User: The target is a tail fiber assembly protein, and the binder is an 87-residue minibinder. Where do they meet?

Target sequence: MKIYRRKADFMYLMKFDEEGQKISAVPQALANDWGGEEKLKSEGYIEISDEDWNYYTGNMGDGDNGTGYIRDSETGKPISAPARVITLEERANVLKSEYEANVKAIDEAIQIAKNNGDTEYVTELQQERQNILDEYAKKLEELTNA

Starting binder: SEQLKALEKELQEKIEAVRKLEEELKKLQKKLAELEESDEADSPDTQNKIMNVKYEIQKVEDKLRIAAFPLRILYRHVMHMAAKAAQ

Structure prediction before any mutation:
């Protein structure tokens, strides 16, 4: 294995998704341990300078939007990843996670109350469980009808 | 009882988890204020950073909302069991 002394000659083989996000990186000097450069290039890896590699790994900060860097398919150069916006899918996933956490918590409480024979408390918890279901259905309807 | 002690330990763990999220939220809110008070606040780059910090704030607020009911119901259960044990 050769060790490069100059930073400008030090290269990586990197693979990106269709949005320009880094998937994998192999130092070029180590490519033979991964089956060689020709194999990696046939699998979609491309040569990336050490300078550009520093952007994709966060060594040059988090970019203009705080979201890191992606590869611009038109120039091949690092650009700031776009600012994130909250998608409908992300909002729905949060509602689902909240619902699941609430049901798990109330079901655990109900089971403990049943094991203790506390039938009045079980009834109270079951009413709150119904409120959880109703609230989730309402919030999901509001999200999808907005 | 051993069951009550186990629930009290779980309650303390949930309280600590929420406290850590609240500390993270405070850090993000301070970062947002600094960006909004910056001389470059009107620049497109600063506005994009503001938008990303607001996104991160929303993520932490969502985690706090997800944790809120489990903590509240566990606390109520602990208090209920403690009251029953005192009878």
């Amino acid at each position: 294995m050769k060790i490069y002394r100059r930073k400008a000659d030090f290269m990586y083989l990197m693979k990106f998704d269709e949005e320009g996000q880094k998937i994998s990186a192999v130092p070029q000097a180590l490519a033979n341990d991964w089956g060689g450069e020709e194999k990696l290039k046939s699998e979609g890896y491309i040569e990336i300078s050490d300078e550009d590699w520093n952007y994709y790994t966060g060594n040059m900060g988090d970019g203009d939007n705080g979201t890191g860097y992606i590869r611009d398919s038109e120039t091949g150069k690092p650009i700031s990843a776009p600012a994130r916006v909250i998608t409908l899918e992300e909002r729905a996933n949060v509602l689902k996670s909240e619902y699941e956490a609430n049901v798990k918590a109330i079901d655990e409480a109900i089971q403990i109350a049943k094991n203790n024979g506390d039938t009045e408390y079980v009834t109270e918890l079951q009413q709150e469980r119904q409120n959880i279901l109703d609230e989730y259905a309402k919030k999901l309807e509001e999200l999808t009808n907005a | 009882s051993e069951q009550l002690k186990a629930l009290e330990k779980e309650l303390q763990e949930k309280i600590e988890a929420v406290r850590k999220l609240e500390e993270e939220l405070k850090k993000l809110q301070k970062k947002l204020a600094e960006l909004e008070e910056s001389d470059e606040a009107d620049s497109p780059d600063t506005q994009n950073k503001i938008m990303n910090v607001k996104y991160e704030i929303q993520k932490v607020e969502d985690k706090l909302r997800i944790a809120a009911f489990p903590l509240r119901i566990l606390y109520r259960h602990v208090m209920h069991m403690a009251a029953k044990a005192a009878q």

Reply: The site runs along a helical surface of the target and onto neighboring loops. Every structure and binding effect described here is inferred by computation, not observed in an experiment.

The binder's second helix makes most of the contacts. Its Asn52 and Tyr55 meet the loops, while Ile66, Phe69, Pro70, Ile73 and His77 follow the helical surface. From the first helix, Leu7 reaches target Ile112.

User: What does R76K do to the starting binder?

Reply: It is predicted to stabilize the complex, so this mutant becomes the working design. Arg76 on the second helix forms a salt bridge with target Glu128, whereas lysine pairs with Glu124. Both are positive, so the benefit may come from a better-placed ion pair.

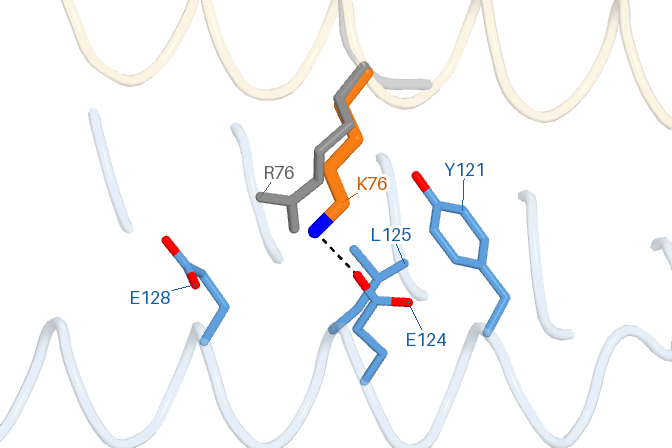
R76K beside target Glu124 and Glu128, with the old side chain in gray, the new one in orange and target residues in blue. Here and below, any dashes link polar atoms that lie close in one sampled model; the text counts only contacts that most of the models share.

User: What about H77L?

Reply: This replacement is predicted to stabilize the complex greatly, and it is carried forward. Histidine lies against target Ala109, Ile112 and Tyr121. Leucine keeps Ala109 and Ile112, the binder shifts, and its Met81 also comes to rest on Ile112. A nonpolar side chain probably suits this hydrophobic patch better than a polar ring does.

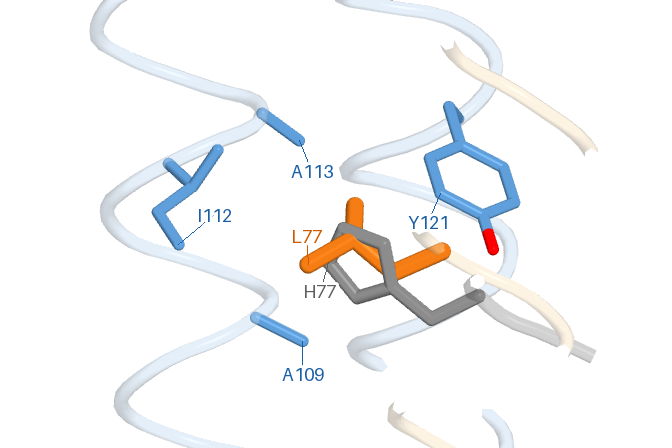
H77L with target Ala109, Ile112, Ala113 and Tyr121.

User: How do M51Q and F69L fare together?

Reply: The pair is predicted to stabilize the complex, and both join the working design. Binder position 51 only grazes the target with either residue. Phe69 contacts target Asn102, Ile106, Glu128 and Ile132; leucine retains Asn102 and Ile132, and binder Pro70 now reaches Asn102 too. The smaller side chain may let the helix settle, though neither replacement can be credited alone.

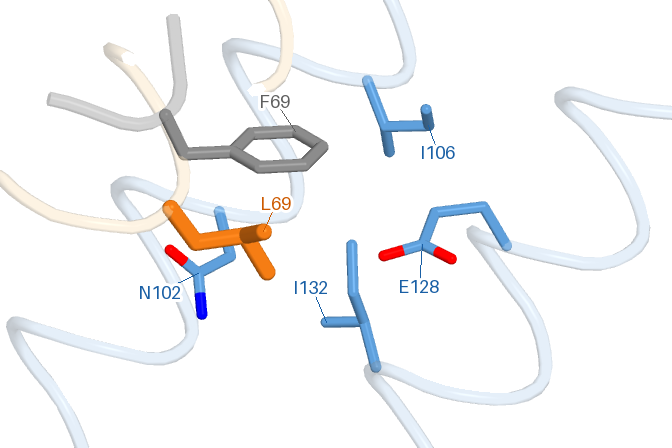
F69L among target Asn102, Ile106, Glu128 and Ile132.

User: What happens with I73L?

Reply: It is predicted to destabilize the complex severely, so Ile73 stays. Both side chains sit against target Ala105 and Ile106, leaving the result unexplained by the contacts. Isoleucine's branching close to the backbone may fit this spot better.

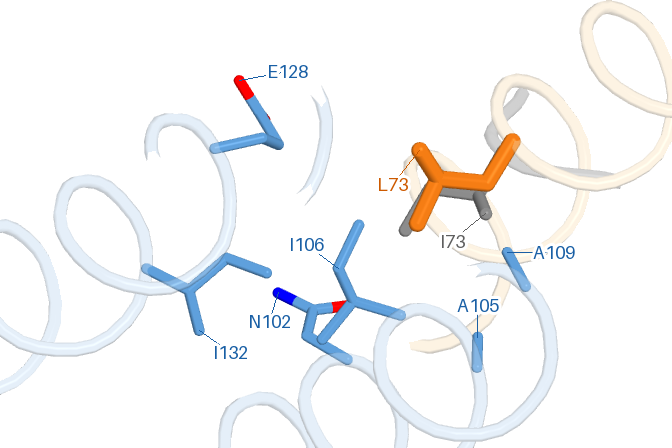
I73L facing target Ala105, Ile106 and their neighbors.

User: And R65K with P70L?

Reply: This mutant is predicted to destabilize the complex greatly and is set aside. In the working design, Arg65 leans on target Glu98, and Pro70 fits against target Ala101, Asn102 and Ala105. The mutant cannot be placed reliably, so its contacts are unknown. Leucine might be too large for the proline's space, but this pair does not isolate that effect.

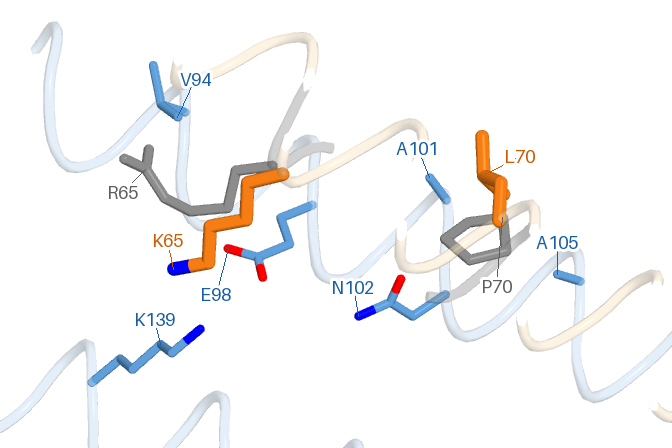
P70L and R65K laid onto the earlier design's pose, near target Glu98, Ala101, Asn102 and Ala105.

User: What does I73T do?

Reply: Threonine is predicted to destabilize the complex, and the working design keeps isoleucine. The target partners remain Ala105 and Ile106. Threonine preserves the branching but is smaller and carries a hydroxyl, which may suit these nonpolar residues less well. Taken with I73L, this suggests that both shape and hydrophobicity matter.

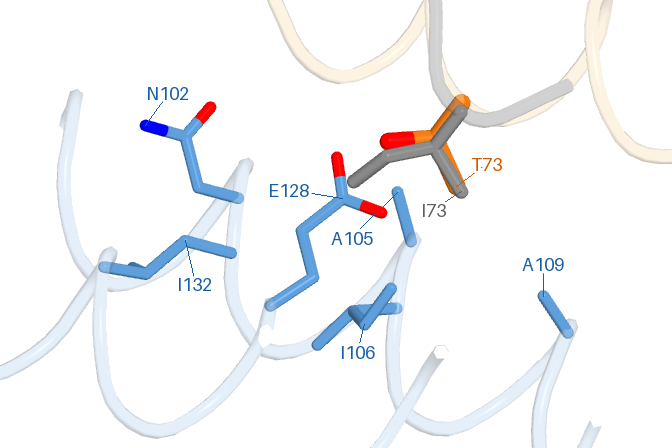
I73T with target Asn102, Ala105, Ile106 and Ala109.

User: How does L77W fare?

Reply: It is predicted to destabilize the complex sharply, so Leu77 remains. Leucine nestles against target Ala109 and Ile112, while the tryptophan mutant has no dependable binding arrangement. Its double ring is plausibly too bulky here.

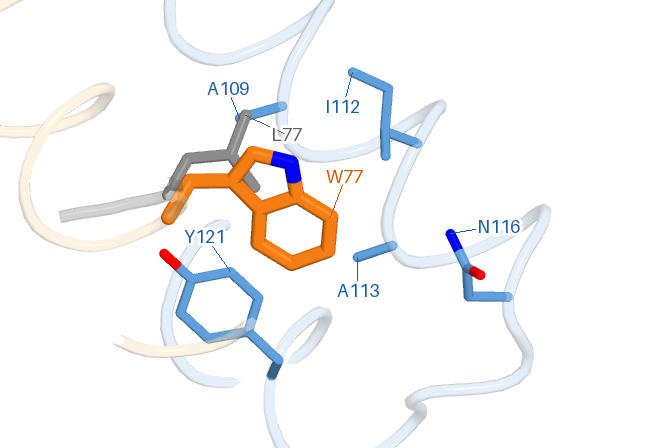
L77W near target Ala109, Ile112, Asn116 and Tyr121.

User: What about Y55E?

Reply: The replacement is predicted to destabilize the complex and is dropped. Tyr55 hydrogen-bonds to target Arg84 and lies against both Arg84 and Ile86. Glutamate holds no lasting contact, although it could in principle pair with arginine. The binder shifts, its Gln58 leaves target Ile86, and its Arg65 gains a salt bridge with the target's Asp62. The aromatic ring seems to anchor the binder on this loop.

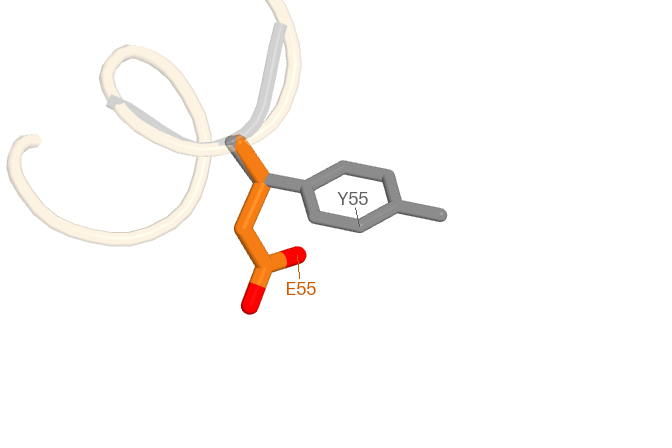
Y55E, with the old binder laid onto the new pose.

User: What is the effect of L69I?

Reply: Isoleucine is predicted to destabilize the complex, so Leu69 is retained. Leucine spans target Asn102 and Ile132, whereas isoleucine meets Glu98, Ala101 and Asn102 and misses Ile132. Binder Arg65 also loses its packing against Glu98, and binder Pro70 loses Ala101 and Asn102. Moving the branch toward the backbone apparently disturbs the neighbors' fit.

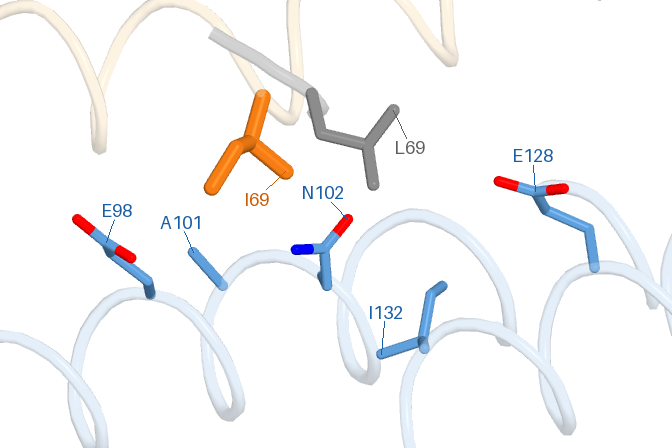
L69I among target Glu98, Ala101, Asn102 and Ile132.

User: And N48A together with R65K?

Reply: Predicted stability is about the same, and neither is adopted. Asn48 touches target Ser80 and hydrogen-bonds to its backbone, while alanine only brushes target Asn65 and Gly66. Binder Lys65 rests on target Glu98 as arginine does. Unless the effects cancel, that hydrogen bond adds little. Tolerance of lysine here also casts suspicion on P70L in the earlier pair.

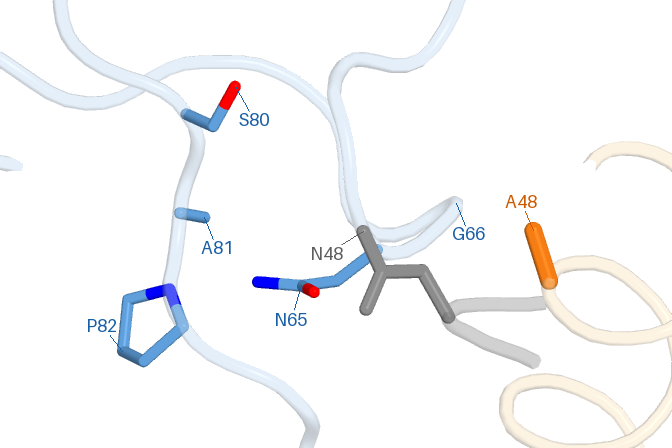
N48A near target Asn65, Gly66 and Ser80.

User: What does D45A do?

Reply: It is predicted to leave stability essentially unchanged, so Asp45 stays. Aspartate skims target Ser80, and alanine skims target Asp64. This position at the edge of the interface appears to contribute little either way.

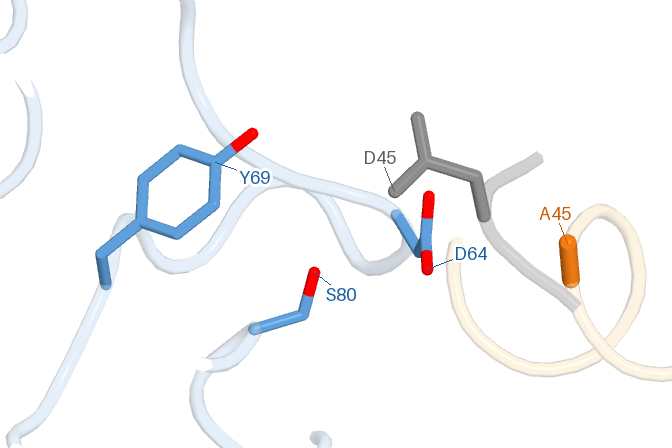
D45A with target Asp64, Tyr69 and Ser80.

User: How about R65Q?

Reply: This mutant is predicted to be about as stable in the complex as the working design, which keeps arginine. Glutamine still lies against target Glu98 and adds a hydrogen bond to it. That bond may simply replace ones the two groups would make with water.

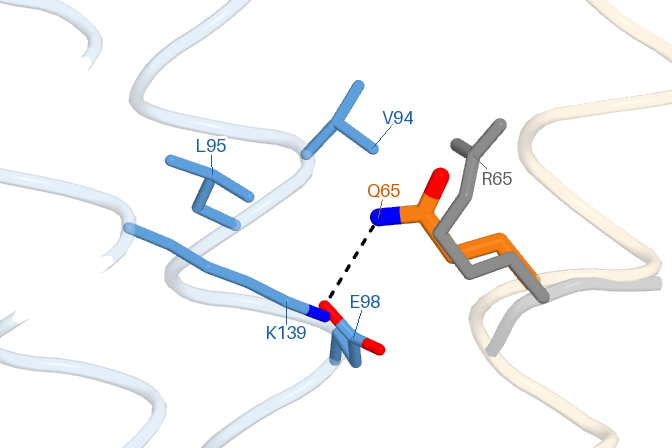
R65Q beside target Val94, Leu95, Glu98 and Lys139.

User: What happens with N52E and M81E?

Reply: Together they are predicted to destabilize the complex greatly, and both are discarded. Asn52 fits against target Thr67 and Ala83, hydrogen-bonding to Thr67 and the Ala83 backbone, while Met81 covers target Ile112. No trustworthy pose emerges for the mutant. Glutamate lacks asparagine's hydrogen-bond donor and puts a charge where methionine is nonpolar, so either replacement or both could be responsible.

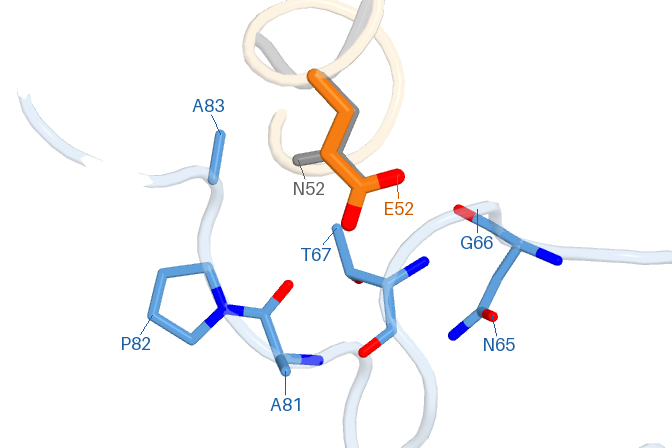
N52E laid onto the earlier design's pose, near target Thr67 and Ala83.

User: What about I66T?

Reply: It is predicted to destabilize the complex by a wide margin, so Ile66 remains. Isoleucine presses against target Ser97 and Glu98; threonine makes only glancing contact with these and with Ala101 and Asn102. The pose moves, and packing is lost between binder Tyr55 and target Arg84, and between binder Arg65 and target Glu98. Isoleucine's nonpolar bulk probably helps seat this whole stretch.

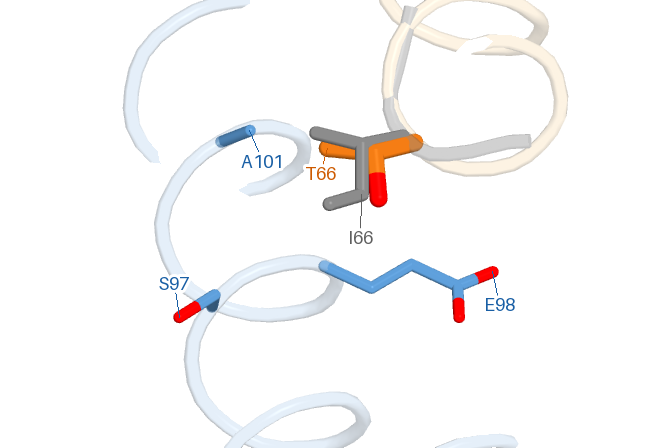
I66T near target Ser97, Glu98 and Ala101, with the old binder laid onto the new pose.

User: How does K84D fare?

Reply: This charge reversal is predicted to destabilize the complex and is not kept. Lys84, near the end of the second helix, forms a salt bridge with target Asp118. Aspartate puts a negative charge beside that same residue, likely turning attraction into repulsion.

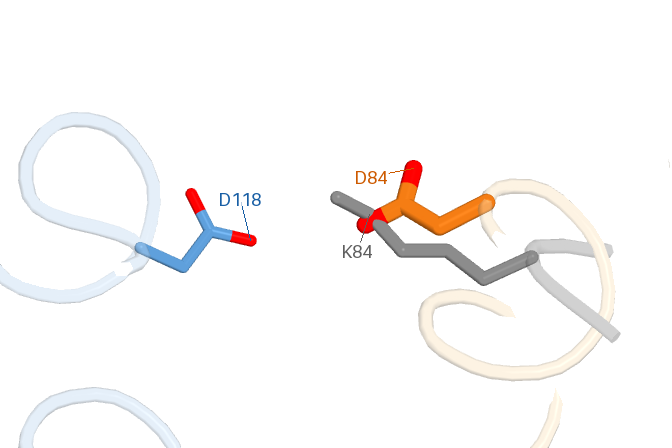
K84D opposite target Asp118.

User: And L7Y, on the first helix?

Reply: Tyrosine is predicted to destabilize the complex, so Leu7 stays. Either residue contacts target Ile112, but with tyrosine present, binder Met81 no longer does. The larger ring may crowd methionine off their shared partner.

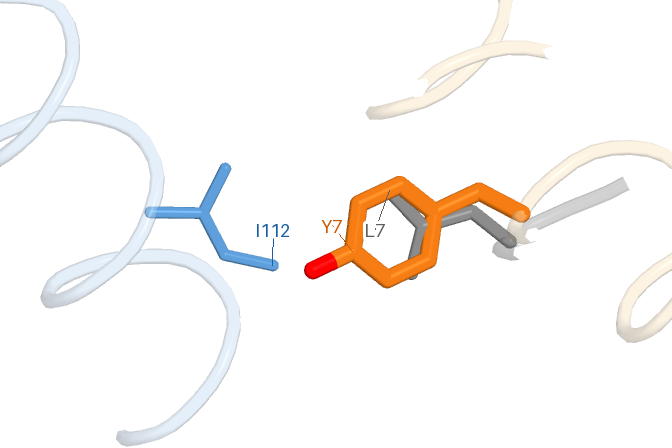
L7Y beside target Ile112.

User: What does L77P do?

Reply: It is predicted to destabilize the complex severely, and leucine is retained. Where Leu77 contacts target Ala109 and Ile112, the mutant gives no reliable placement to compare. Proline lacks the backbone hydrogen needed for helical bonding and has a shorter reach, so it may both bend the helix and uncover the patch.

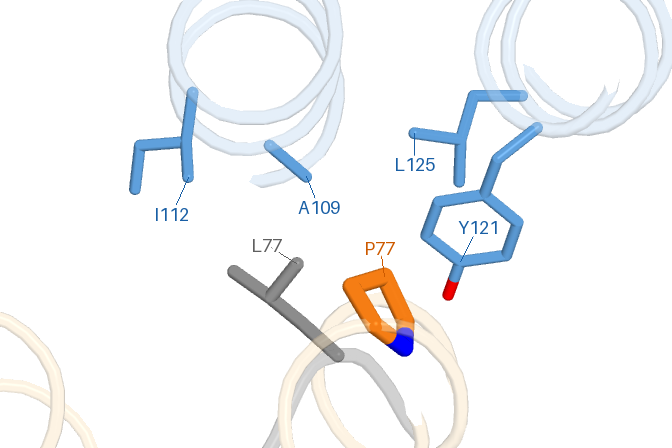
L77P laid onto the earlier design's pose, near target Ala109, Ile112, Tyr121 and Leu125.

User: What about L77Y with H80N?

Reply: The pair is predicted to destabilize the complex greatly and is left out. Tyr77 keeps target Ile112, trades Ala109 for Tyr121, and hydrogen-bonds to Asn116. His80 hydrogen-bonds to target Asp118 and rests on Tyr121, while asparagine loses that bond and scarcely reaches the ring. Binder Met81 also leaves Ile112, although binder Lys76 regains a salt bridge with target Glu124 that the working design has lost. The new polar contacts apparently do not make up for the losses, which cannot be assigned to one replacement.

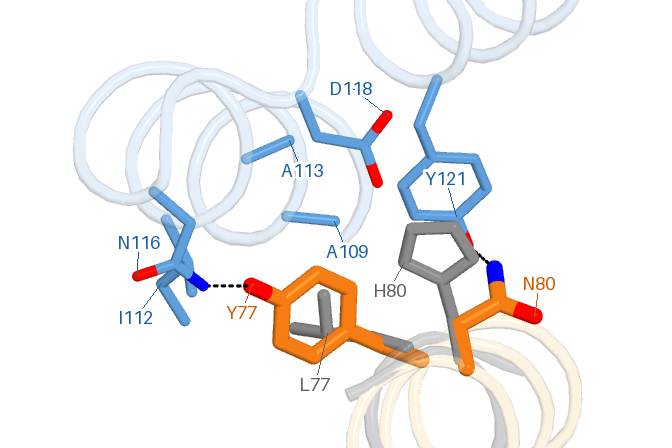
L77Y and H80N with target Ala109, Ile112, Asn116, Asp118 and Tyr121.

User: What is the effect of R65E?

Reply: Little change in stability is predicted, and Arg65 stays. Arginine lies along target Glu98; glutamate brings a like charge near it but forms a salt bridge with target Lys139. Binder Asp62 also gains one with target Arg91. These attractions may offset the repulsion.

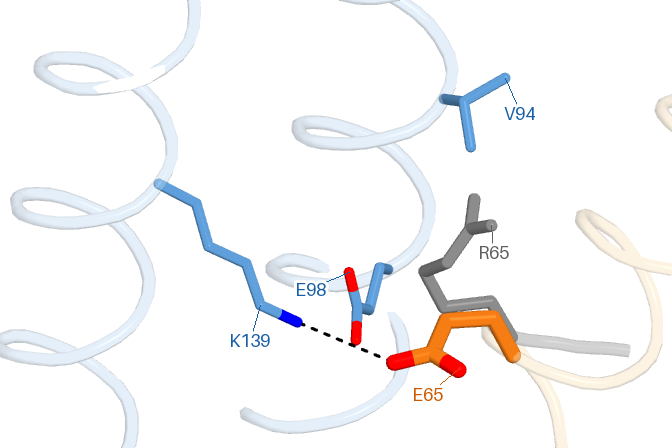
R65E near target Val94, Glu98 and Lys139.

User: Which design comes out best overall?

Reply: The one carrying M51Q, F69L, R76K and H77L. Together these replacements are predicted to stabilize the complex greatly relative to the start, and the interface is modelled with confidence.

Final binder: SEQLKALEKELQEKIEAVRKLEEELKKLQKKLAELEESDEADSPDTQNKIQNVKYEIQKVEDKLRIAALPLRILYKLVMHMAAKAAQ

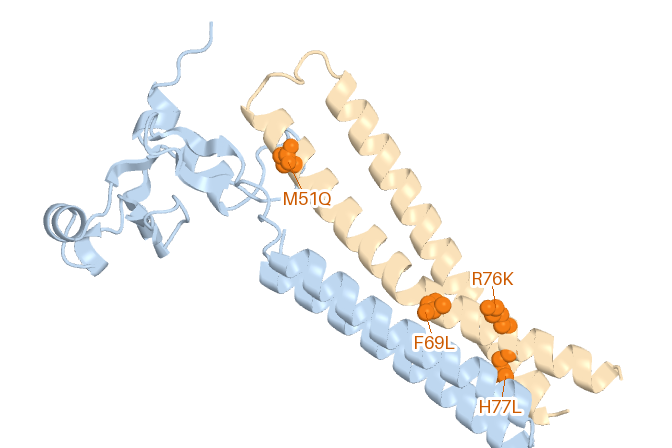
The whole final complex, with the target in pale blue, the binder in pale orange and side chains that differ from the start as orange spheres.

User: What does this target want from a binder?

Reply: The predictions favor a closely fitted nonpolar stripe along the binder's second helix: Ile66 against target Ser97 and Glu98, Leu69 against Asn102 and Ile132, Ile73 against Ala105 and Ile106, and Leu77 against Ala109 and Ile112. Compact Pro70 probably belongs to this stripe, and binder Leu7 and Met81 add cover over target Ile112.

Around the stripe, they favor aromatic Tyr55 on target Arg84 and Ile86, and positive Lys84 by target Asp118. Lysine is preferred to arginine at binder position 76, although its salt bridge does not persist. The binder's hydrogen-bonding Asn52 and His80 look worth keeping, on evidence from paired replacements only. Its positions 45 and 65, and probably 48, appear tolerant.

On the binder, the predictions argue against large aromatics at 7 or 77, proline at 77, threonine at 66 or 73, and acidic residues at 55 or 84. Even leucine and isoleucine are not interchangeable: the modelled interface favors leucine at 69 and isoleucine at 73.